Client: What does the starting design look like, and how does it sit on its target?

The target, a HIT family protein from Bacteroidota: MASIFTKIINGEIPSYKIAENDQYIAILDAFPLVEGHVLVIPKQEVDKIFDLDKETYSGLMDFAYDIAKAIEKAIPCLRVGVAVVGLEVPHVHVHLVPLNSMDDINFKNPKLQLDSTQMYVIAEKIKSSL

The starting antibody Fv: VH: EVQLVESGGGLVKPGGSLRLSCAASGYTFGFFPIHWVRQAPGKGLEWIGYIDVEYDSAHYNEKFKTRFTISVDKAKNSAYLQMNSLRAEDTAVYYCTRQEYPIIGLAYWGQGTLVTVSS VL: DIQMTQSPSSLSASVGDRVTITCRASEDISNNLAWYQQKPGKVPKLLIYDASTLQTGVPSRFSGTGSGTDYTLTISSLQPEDVATYFCQQNRYYPTTFGQGTKLEIK

In silico complex, binder last:
Amino acid sequence: MASIFTKIINGEIPSYKIAENDQYIAILDAFPLVEGHVLVIPKQEVDKIFDLDKETYSGLMDFAYDIAKAIEKAIPCLRVGVAVVGLEVPHVHVHLVPLNSMDDINFKNPKLQLDSTQMYVIAEKIKSSL
Amino acid sequence: EVQLVESGGGLVKPGGSLRLSCAASGYTFGFFPIHWVRQAPGKGLEWIGYIDVEYDSAHYNEKFKTRFTISVDKAKNSAYLQMNSLRAEDTAVYYCTRQEYPIIGLAYWGQGTLVTVSS
Amino acid sequence: DIQMTQSPSSLSASVGDRVTITCRASEDISNNLAWYQQKPGKVPKLLIYDASTLQTGVPSRFSGTGSGTDYTLTISSLQPEDVATYFCQQNRYYPTTFGQGTKLEIK
Repeated sequence: MASIFTKIINGEIPSYKIAENDQYIAILDAFPLVEGHVLVIPKQEVDKIFDLDKETYSGLMDFAYDIAKAIEKAIPCLRVGVAVVGLEVPHVHVHLVPLNSMDDINFKNPKLQLDSTQMYVIAEKIKSSL
Repeated sequence: EVQLVESGGGLVKPGGSLRLSCAASGYTFGFFPIHWVRQAPGKGLEWIGYIDVEYDSAHYNEKFKTRFTISVDKAKNSAYLQMNSLRAEDTAVYYCTRQEYPIIGLAYWGQGTLVTVSS
Repeated sequence: DIQMTQSPSSLSASVGDRVTITCRASEDISNNLAWYQQKPGKVPKLLIYDASTLQTGVPSRFSGTGSGTDYTLTISSLQPEDVATYFCQQNRYYPTTFGQGTKLEIK
């Protein structure tokens, strides 16, 4: 069964897209820790990040680097935090989280409630900084 | 197809305990939070809390935090509502619900399970 | 907690009437507002989210408007199957809270 991210990539489920190429996609997290929380995802459906071949892994991180630079320009933050967790969704996704305190990247925090207009504006801000 | 099925409701005396179950199917269970909402007979809706299944992190309406516990069993694709120190005012139909990605609204509802707290 | 006050508590209208139901939040909820329909003996059904966006499969006679603290659900031409209790819900702040409901009946 295709993962939720594969369904998003195939256009079966809508998303707030930041950037996309033949191998990778970046979208806003719909359950964000903070404004500007982005997921960077390989189109290849692989469960564990270190099971990616090295070329795909390296390209994923290069893509994430470009997205992180755009986030830094678009979203007020001290830096962008990077995390890979993904125990429950068997499809690699790299978290890019704008940080203003250490607690901002605490995945047990309650998630922000942002409406579609707010999410669209955030996505457009990041896109225009690419 | 997304399905949520509640069970475990019934008659219980004041001060008693009851555990409700929410069996989920038709989607990637770990990706979506599960909410619990109740409705007293002839009354409106009241949010109890949710659990972030992926990170096993429950968040509560403060009103219920000391008596109710939300948990998950990922192997069974199930969420639970443990209710303790039950009172007559806890009599209600209890629903588990889920959002539709990427929207916030509660798009998927189970059929509900009735809890009656009575002497 | 954010208090959600619906108005009216109940109303009766004729088939074909334009019906409006209002929902007021005790503070600005920035369009984080959903509307639900609960027909007698049924579970709640999401109609509208983000104040104005119609959920898939909901008839176009339903619409939502509003901003800040004041929101309105409109049924442009009431149908017999619209007999229900309608609830608003704010999703801006935890705990997320519902209005007390508006019972709609056909004359």

Consultant: Every structure and outcome here is a computed prediction, untested by experiment. Numbering runs sequentially along each chain; H: and L: mark the antibody's heavy and light chains, and unprefixed residues are the target's.

CDR-H1 and CDR-H3 cover a hydrophobic patch that includes Ile4, Phe5, Ile8, Ile13, Phe31 and Val89. CDR-H2 follows the loop from Phe107 to Lys111, where H:Asp52 forms a salt bridge with Lys111, and framework H:Lys74 forms another with Glu88. The light chain meets Gln113, Asp115 and Ser116.

Client: What happens with H:Ser57Ala and H:Pro102Asp together?

Consultant: This mutant comes out ahead in the prediction and becomes the best design so far. In CDR-H2, alanine still rests against Lys108 but lacks serine's hydrogen bond to its backbone. In CDR-H3, aspartate keeps proline's contact with Tyr16 and loses Pro14. Contacts are lost elsewhere too, so they don't explain the gain, and neither change can be credited alone.

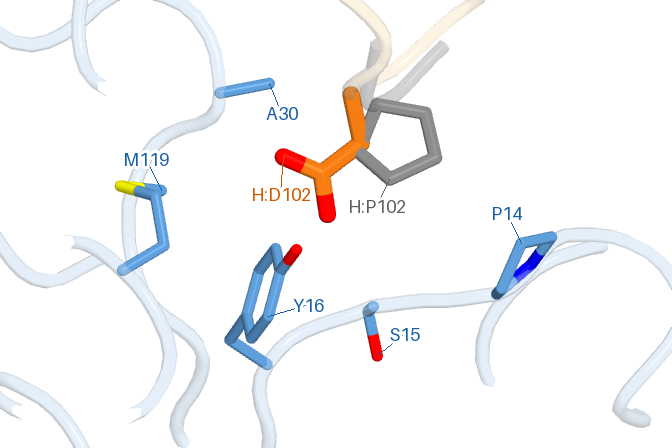
H:Pro102Asp near Pro14, Tyr16 and Ala30, with the old side chain gray, the new one orange and target residues blue. Each close-up shows one of several predicted models, with close polar atoms joined by dashes; the text counts only contacts that most of the models share.

Client: Building on that, what about H:Thr28Asp?

Consultant: The predicted effect is negative, so it is dropped. This CDR-H1 threonine only grazes Glu88 and Val89, while aspartate brushes Ile4 instead. A negative charge may be unwelcome between Glu88 and the hydrophobic patch, though such faint contacts settle little.

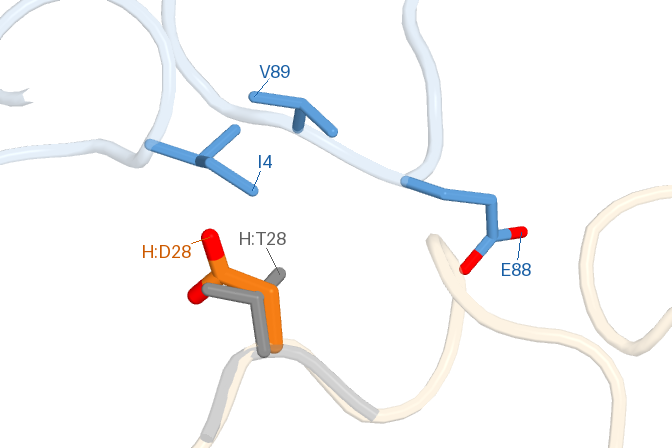
H:Thr28Asp with Ile4, Glu88 and Val89.

Client: And H:Ile104Asn, in CDR-H3?

Consultant: It is a poorer predicted binder and is not kept. Isoleucine lies against Gln113 and Leu114, whereas asparagine hardly reaches them or Asp115, and H:Asp102 shifts from Tyr16 to Pro14. Here the polar side chain seems to give up packing without a hydrogen bond in return.

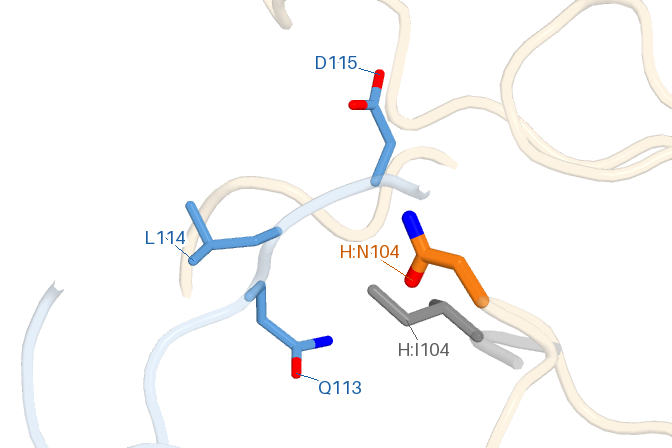
H:Ile104Asn beside Gln113, Leu114 and Asp115.

Client: How does H:Tyr101Arg with L:Asp50Ser fare?

Consultant: It falls far behind in the prediction, and both are discarded. The CDR-H3 tyrosine covers Ile4, Ile8, Ile13 and Ala30; arginine reaches only Ala30 and Phe31, and CDR-H1 loses some hydrophobic contact too. In CDR-L2, serine trades aspartate's hydrogen bonds with Ser116 for one with Asp115. A charged group probably suits the isoleucine cluster poorly, but either change could be responsible.

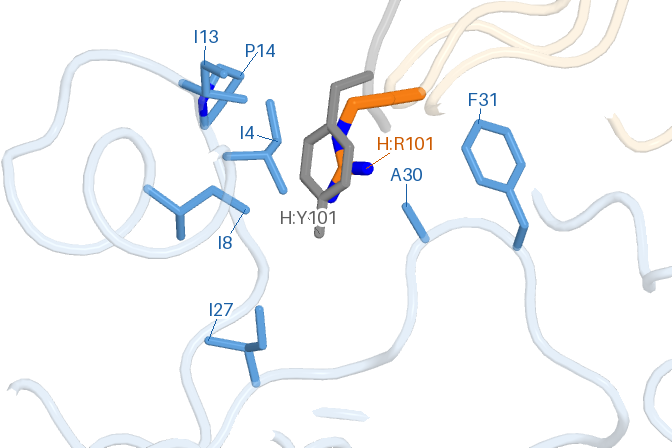
H:Tyr101Arg with Ile4, Ile8, Ile13, Ala30 and Phe31.

Client: What of H:Ile104Leu plus L:Tyr94Ala?

Consultant: Predicted affinity decreases, so neither stays. Leucine keeps isoleucine's contacts and adds Asp115. In CDR-L3, alanine loses the tyrosine's packing against Pro110 and Gln113 and its hydrogen bond to the Lys111 backbone, while L:Asn91 loses its bond to Gln113. That makes the missing tyrosine the likelier cause.

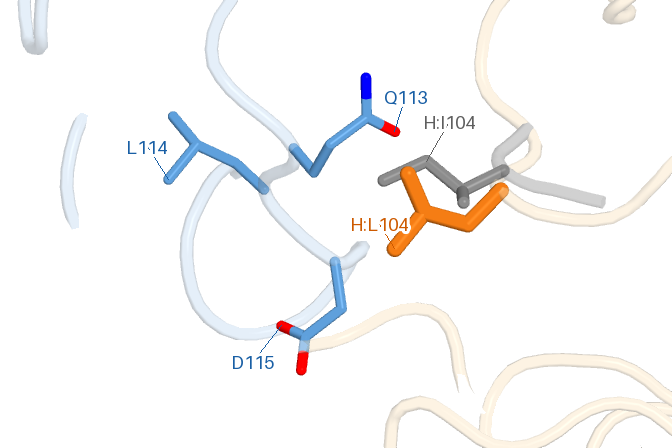
H:Ile104Leu next to Gln113, Leu114 and Asp115.

Client: What does H:Glu100Ala do?

Consultant: The mutant is superior by the score and is now the best design so far. Neither side chain at this CDR-H3 position makes lasting contact with the target, so the contacts offer no explanation. Removing the charge might help the loop settle.

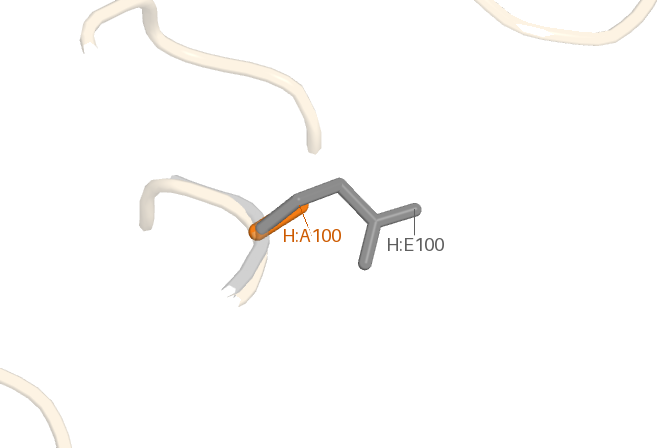
H:Glu100Ala, with no target residue close enough to be drawn.

Client: Suppose H:Phe31Arg is combined with H:Glu54Lys?

Consultant: The predicted effect is strongly negative, and the pair is rejected. Beforehand, H:Phe31 nestles among Ile4, Phe5, Phe31 and Val89, and H:Glu54 lies against Glu88. The mutant cannot be placed reliably on the target, so its contacts are unknown. Lysine looks a natural partner for Glu88, but arginine in a hydrophobic patch could outweigh any benefit.

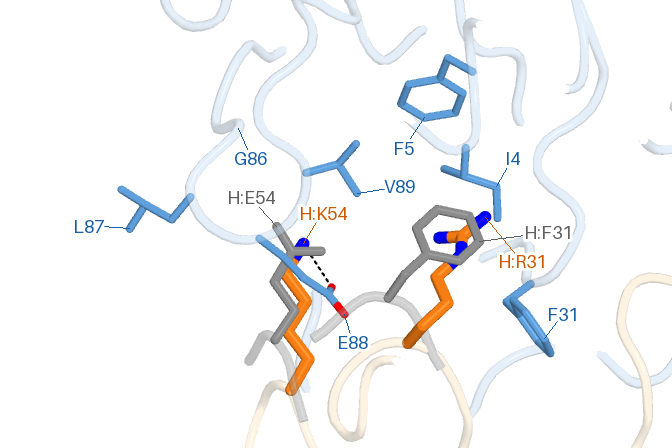
H:Phe31Arg and H:Glu54Lys with Ile4, Phe5, Phe31, Glu88 and Val89.

Client: And H:Phe31Ile with H:Ala57Ser?

Consultant: This one comes out behind in the prediction and is set aside. The restored serine regains its hydrogen bond to the Lys108 backbone. Isoleucine holds on to Ile4 and Val89 but loses Phe5 and Phe31, suggesting that hydrophobicity alone cannot replace a ring that meets the target's aromatic residues.

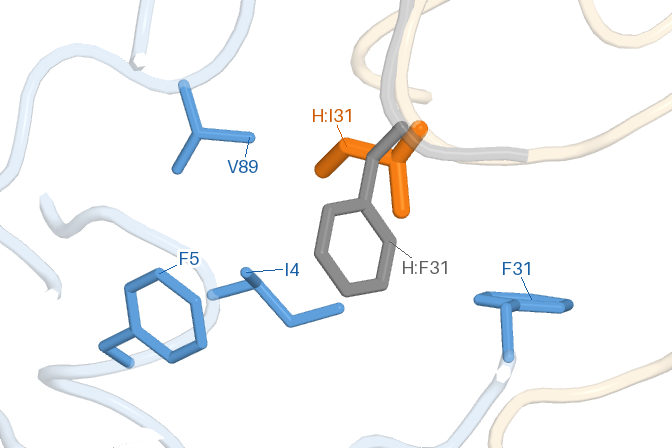
H:Phe31Ile among Ile4, Phe5, Phe31 and Val89.

Client: How about H:Tyr55Gly together with L:Asp50Arg?

Consultant: It is a much poorer predicted binder, so both are dropped. Glycine removes the CDR-H2 ring that lies on Phe107. Arginine replaces an aspartate that hydrogen-bonds to Ser116 while sitting near the like charge of Asp115. No dependable binding arrangement emerges, and this mutant cannot separate the two effects.

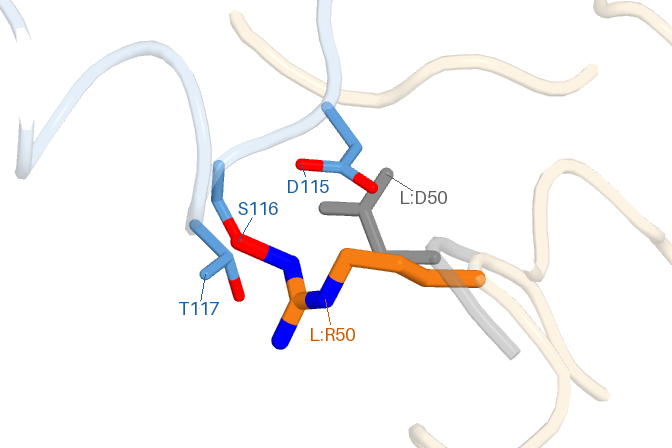
L:Asp50Arg near Asp115, Ser116 and Thr117.

Client: What about H:Tyr55Ser alone?

Consultant: Predicted affinity decreases sharply, and the tyrosine stays. Again the complex is too uncertain to read new contacts from. With just one change, the loss traces to this position: serine offers a hydroxyl but no ring, so the aromatic packing against Phe107 probably helps anchor the antibody.

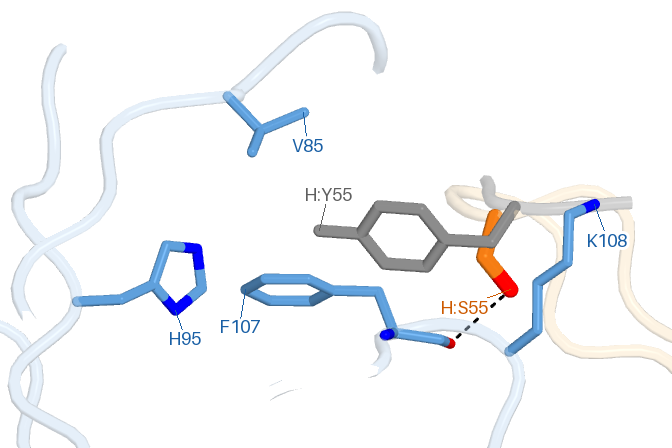
H:Tyr55Ser with Val85, His95, Phe107 and Lys108.

Client: What happens when H:Ile104Asn is paired with L:Thr53Asn?

Consultant: The predicted effect is positive, making this the best design so far. H:Asn104 exchanges isoleucine's packing for a hydrogen bond to the Leu114 backbone. In CDR-L2, L:Asn53 bonds to Ser116, where threonine had no stable contact. H:Gln99 loses touch with Phe31.

H:Ile104Asn was unfavorable alone, when it lacked that backbone bond, so its value may depend on its surroundings. H:Glu100Ala has also arrived since then, and L:Thr53Asn has no separate test, so the credit remains with the pair.

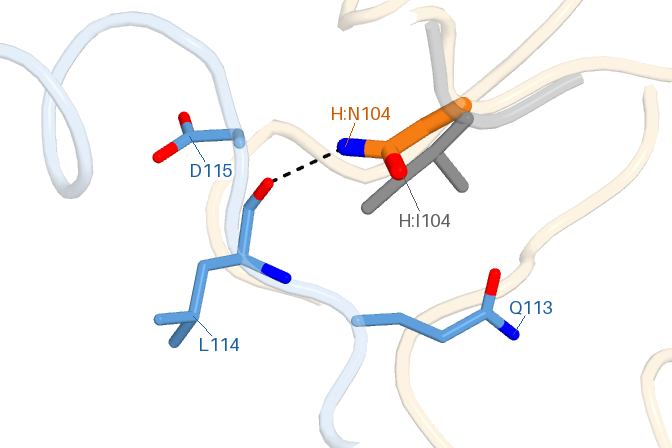
H:Ile104Asn alongside Gln113, Leu114 and Asp115.

Client: From there, what do H:Phe31Ile and H:Phe32Tyr give?

Consultant: The mutant is inferior by the score, and both phenylalanines remain. Isoleucine again misses Phe5 and Phe31, while tyrosine keeps Phe31 but loses Ile4. L:Tyr94 gains a hydrogen bond to Gln113, apparently too little to offset thinner coverage of the hydrophobic patch.

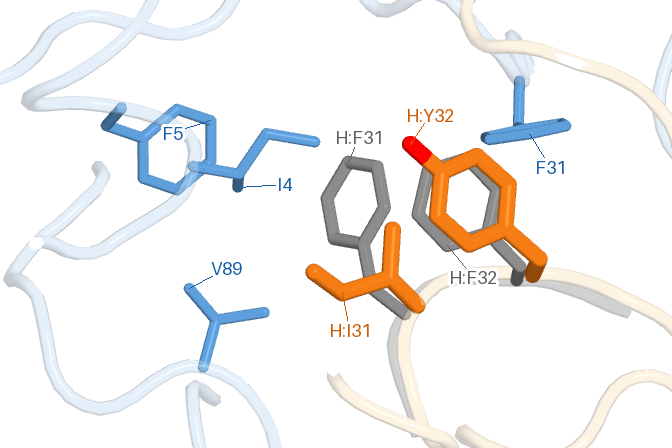
H:Phe31Ile and H:Phe32Tyr with Ile4, Phe5, Phe31 and Val89.

Client: And H:Phe31Leu with L:Asn91Tyr?

Consultant: They come out far behind in the prediction and are not adopted. Leucine, like isoleucine, reaches only Ile4 and Val89. In CDR-L3, the backbone hydrogen bond from L:Asn91 to Gln113 gives way to tyrosine packing, and L:Tyr94 loses its own contact with Gln113. The added ring may crowd that spot, so the leucine need not account for the whole loss.

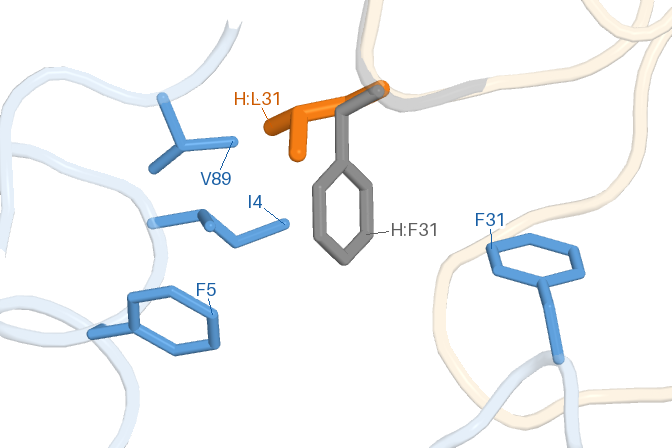
H:Phe31Leu facing Ile4, Phe5, Phe31 and Val89.

Client: What about H:Phe31Ala plus H:Asn104Arg?

Consultant: Predicted affinity decreases, so neither is carried forward. Alanine loses Ile4 and Phe5 and only skims Phe31 and Val89, though H:Gln99 and H:Tyr101 pick up contact with Phe31. Arginine keeps the Leu114 backbone bond and adds packing against Gln113 and Leu114, while L:Asn32 loses its bond to the Gln113 backbone. The missing ring is the more plausible cost, and arginine's own effect is unresolved.

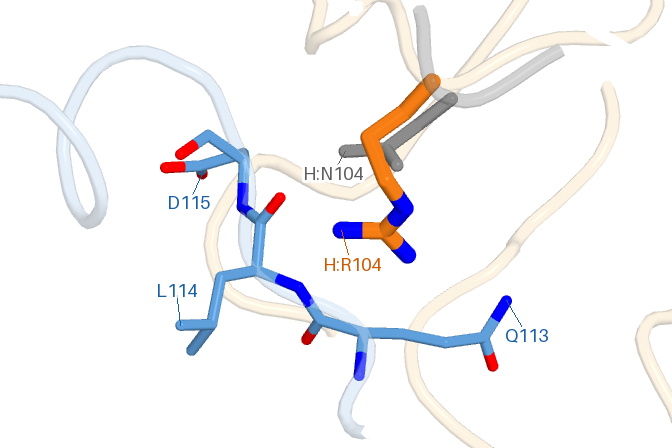
H:Asn104Arg with Gln113, Leu114 and Asp115.

Client: How does L:Asp50Arg do by itself?

Consultant: It is far inferior by the score, and the aspartate stays. Arginine lies against Asp115 and Ser116 but forms no salt bridge and loses the hydrogen bond to the Ser116 backbone. The backbone bonds from H:Asn104 to Leu114 and L:Asn32 to Gln113 also vanish, as does the contact of H:Asp102 with Ala30, although L:Tyr94 gains a bond to Gln113. Preserving this hydrogen-bond network seems to matter more than placing an opposite charge beside Asp115.

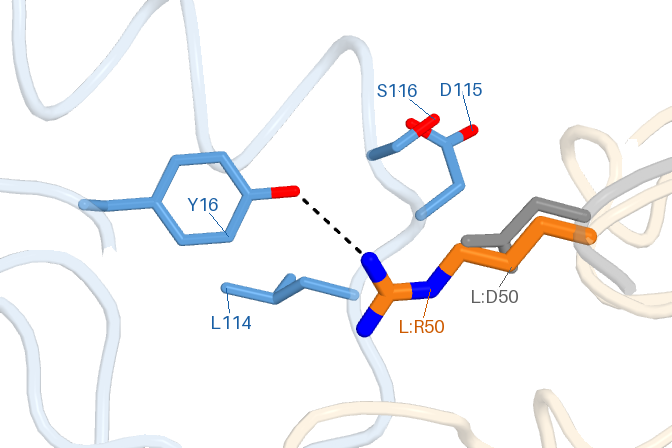
L:Asp50Arg with Tyr16, Leu114, Asp115 and Ser116.

Client: Which design is best overall?

Consultant: The one carrying H:Ser57Ala, H:Glu100Ala, H:Pro102Asp, H:Ile104Asn and L:Thr53Asn. It is a far better predicted binder than the start, with moderate confidence in the modelled interface.

Its sequence is: VH: EVQLVESGGGLVKPGGSLRLSCAASGYTFGFFPIHWVRQAPGKGLEWIGYIDVEYDAAHYNEKFKTRFTISVDKAKNSAYLQMNSLRAEDTAVYYCTRQAYDINGLAYWGQGTLVTVSS VL: DIQMTQSPSSLSASVGDRVTITCRASEDISNNLAWYQQKPGKVPKLLIYDASNLQTGVPSRFSGTGSGTDYTLTISSLQPEDVATYFCQQNRYYPTTFGQGTKLEIK

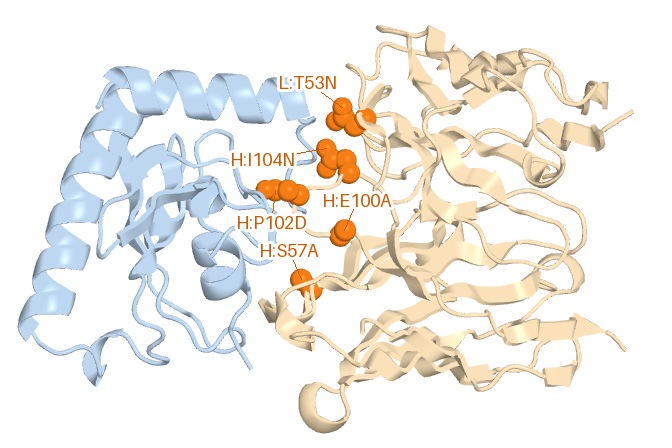
The whole final complex, with the target pale blue, the antibody pale orange and side chains that differ from the start as orange spheres.

Client: So what does this target want from a binder?

Consultant: The predictions favor aromatic rings on its hydrophobic surfaces: H:Tyr55 against Phe107, H:Phe31 and H:Phe32 on the patch around Ile4 and Phe31, and H:Tyr101 on the isoleucine cluster. Only H:Tyr55 is tested alone, but every mutant replacing any of these falls behind.

From Gln113 to Ser116, they favor compact hydrogen-bonding residues: L:Asp50 above all, with L:Asn32, L:Asn91 and the combination of H:Asn104 and L:Asn53. L:Tyr94 adds both packing and a bond to the Lys111 backbone. Alanine is preferred to glutamate at H:100, while the salt bridges to Lys111 and Glu88 persist untested.

They argue against shrinking the rings or swapping them for charged side chains, against aspartate at H:28, and against arginine at L:50, however inviting the neighboring Asp115 looks.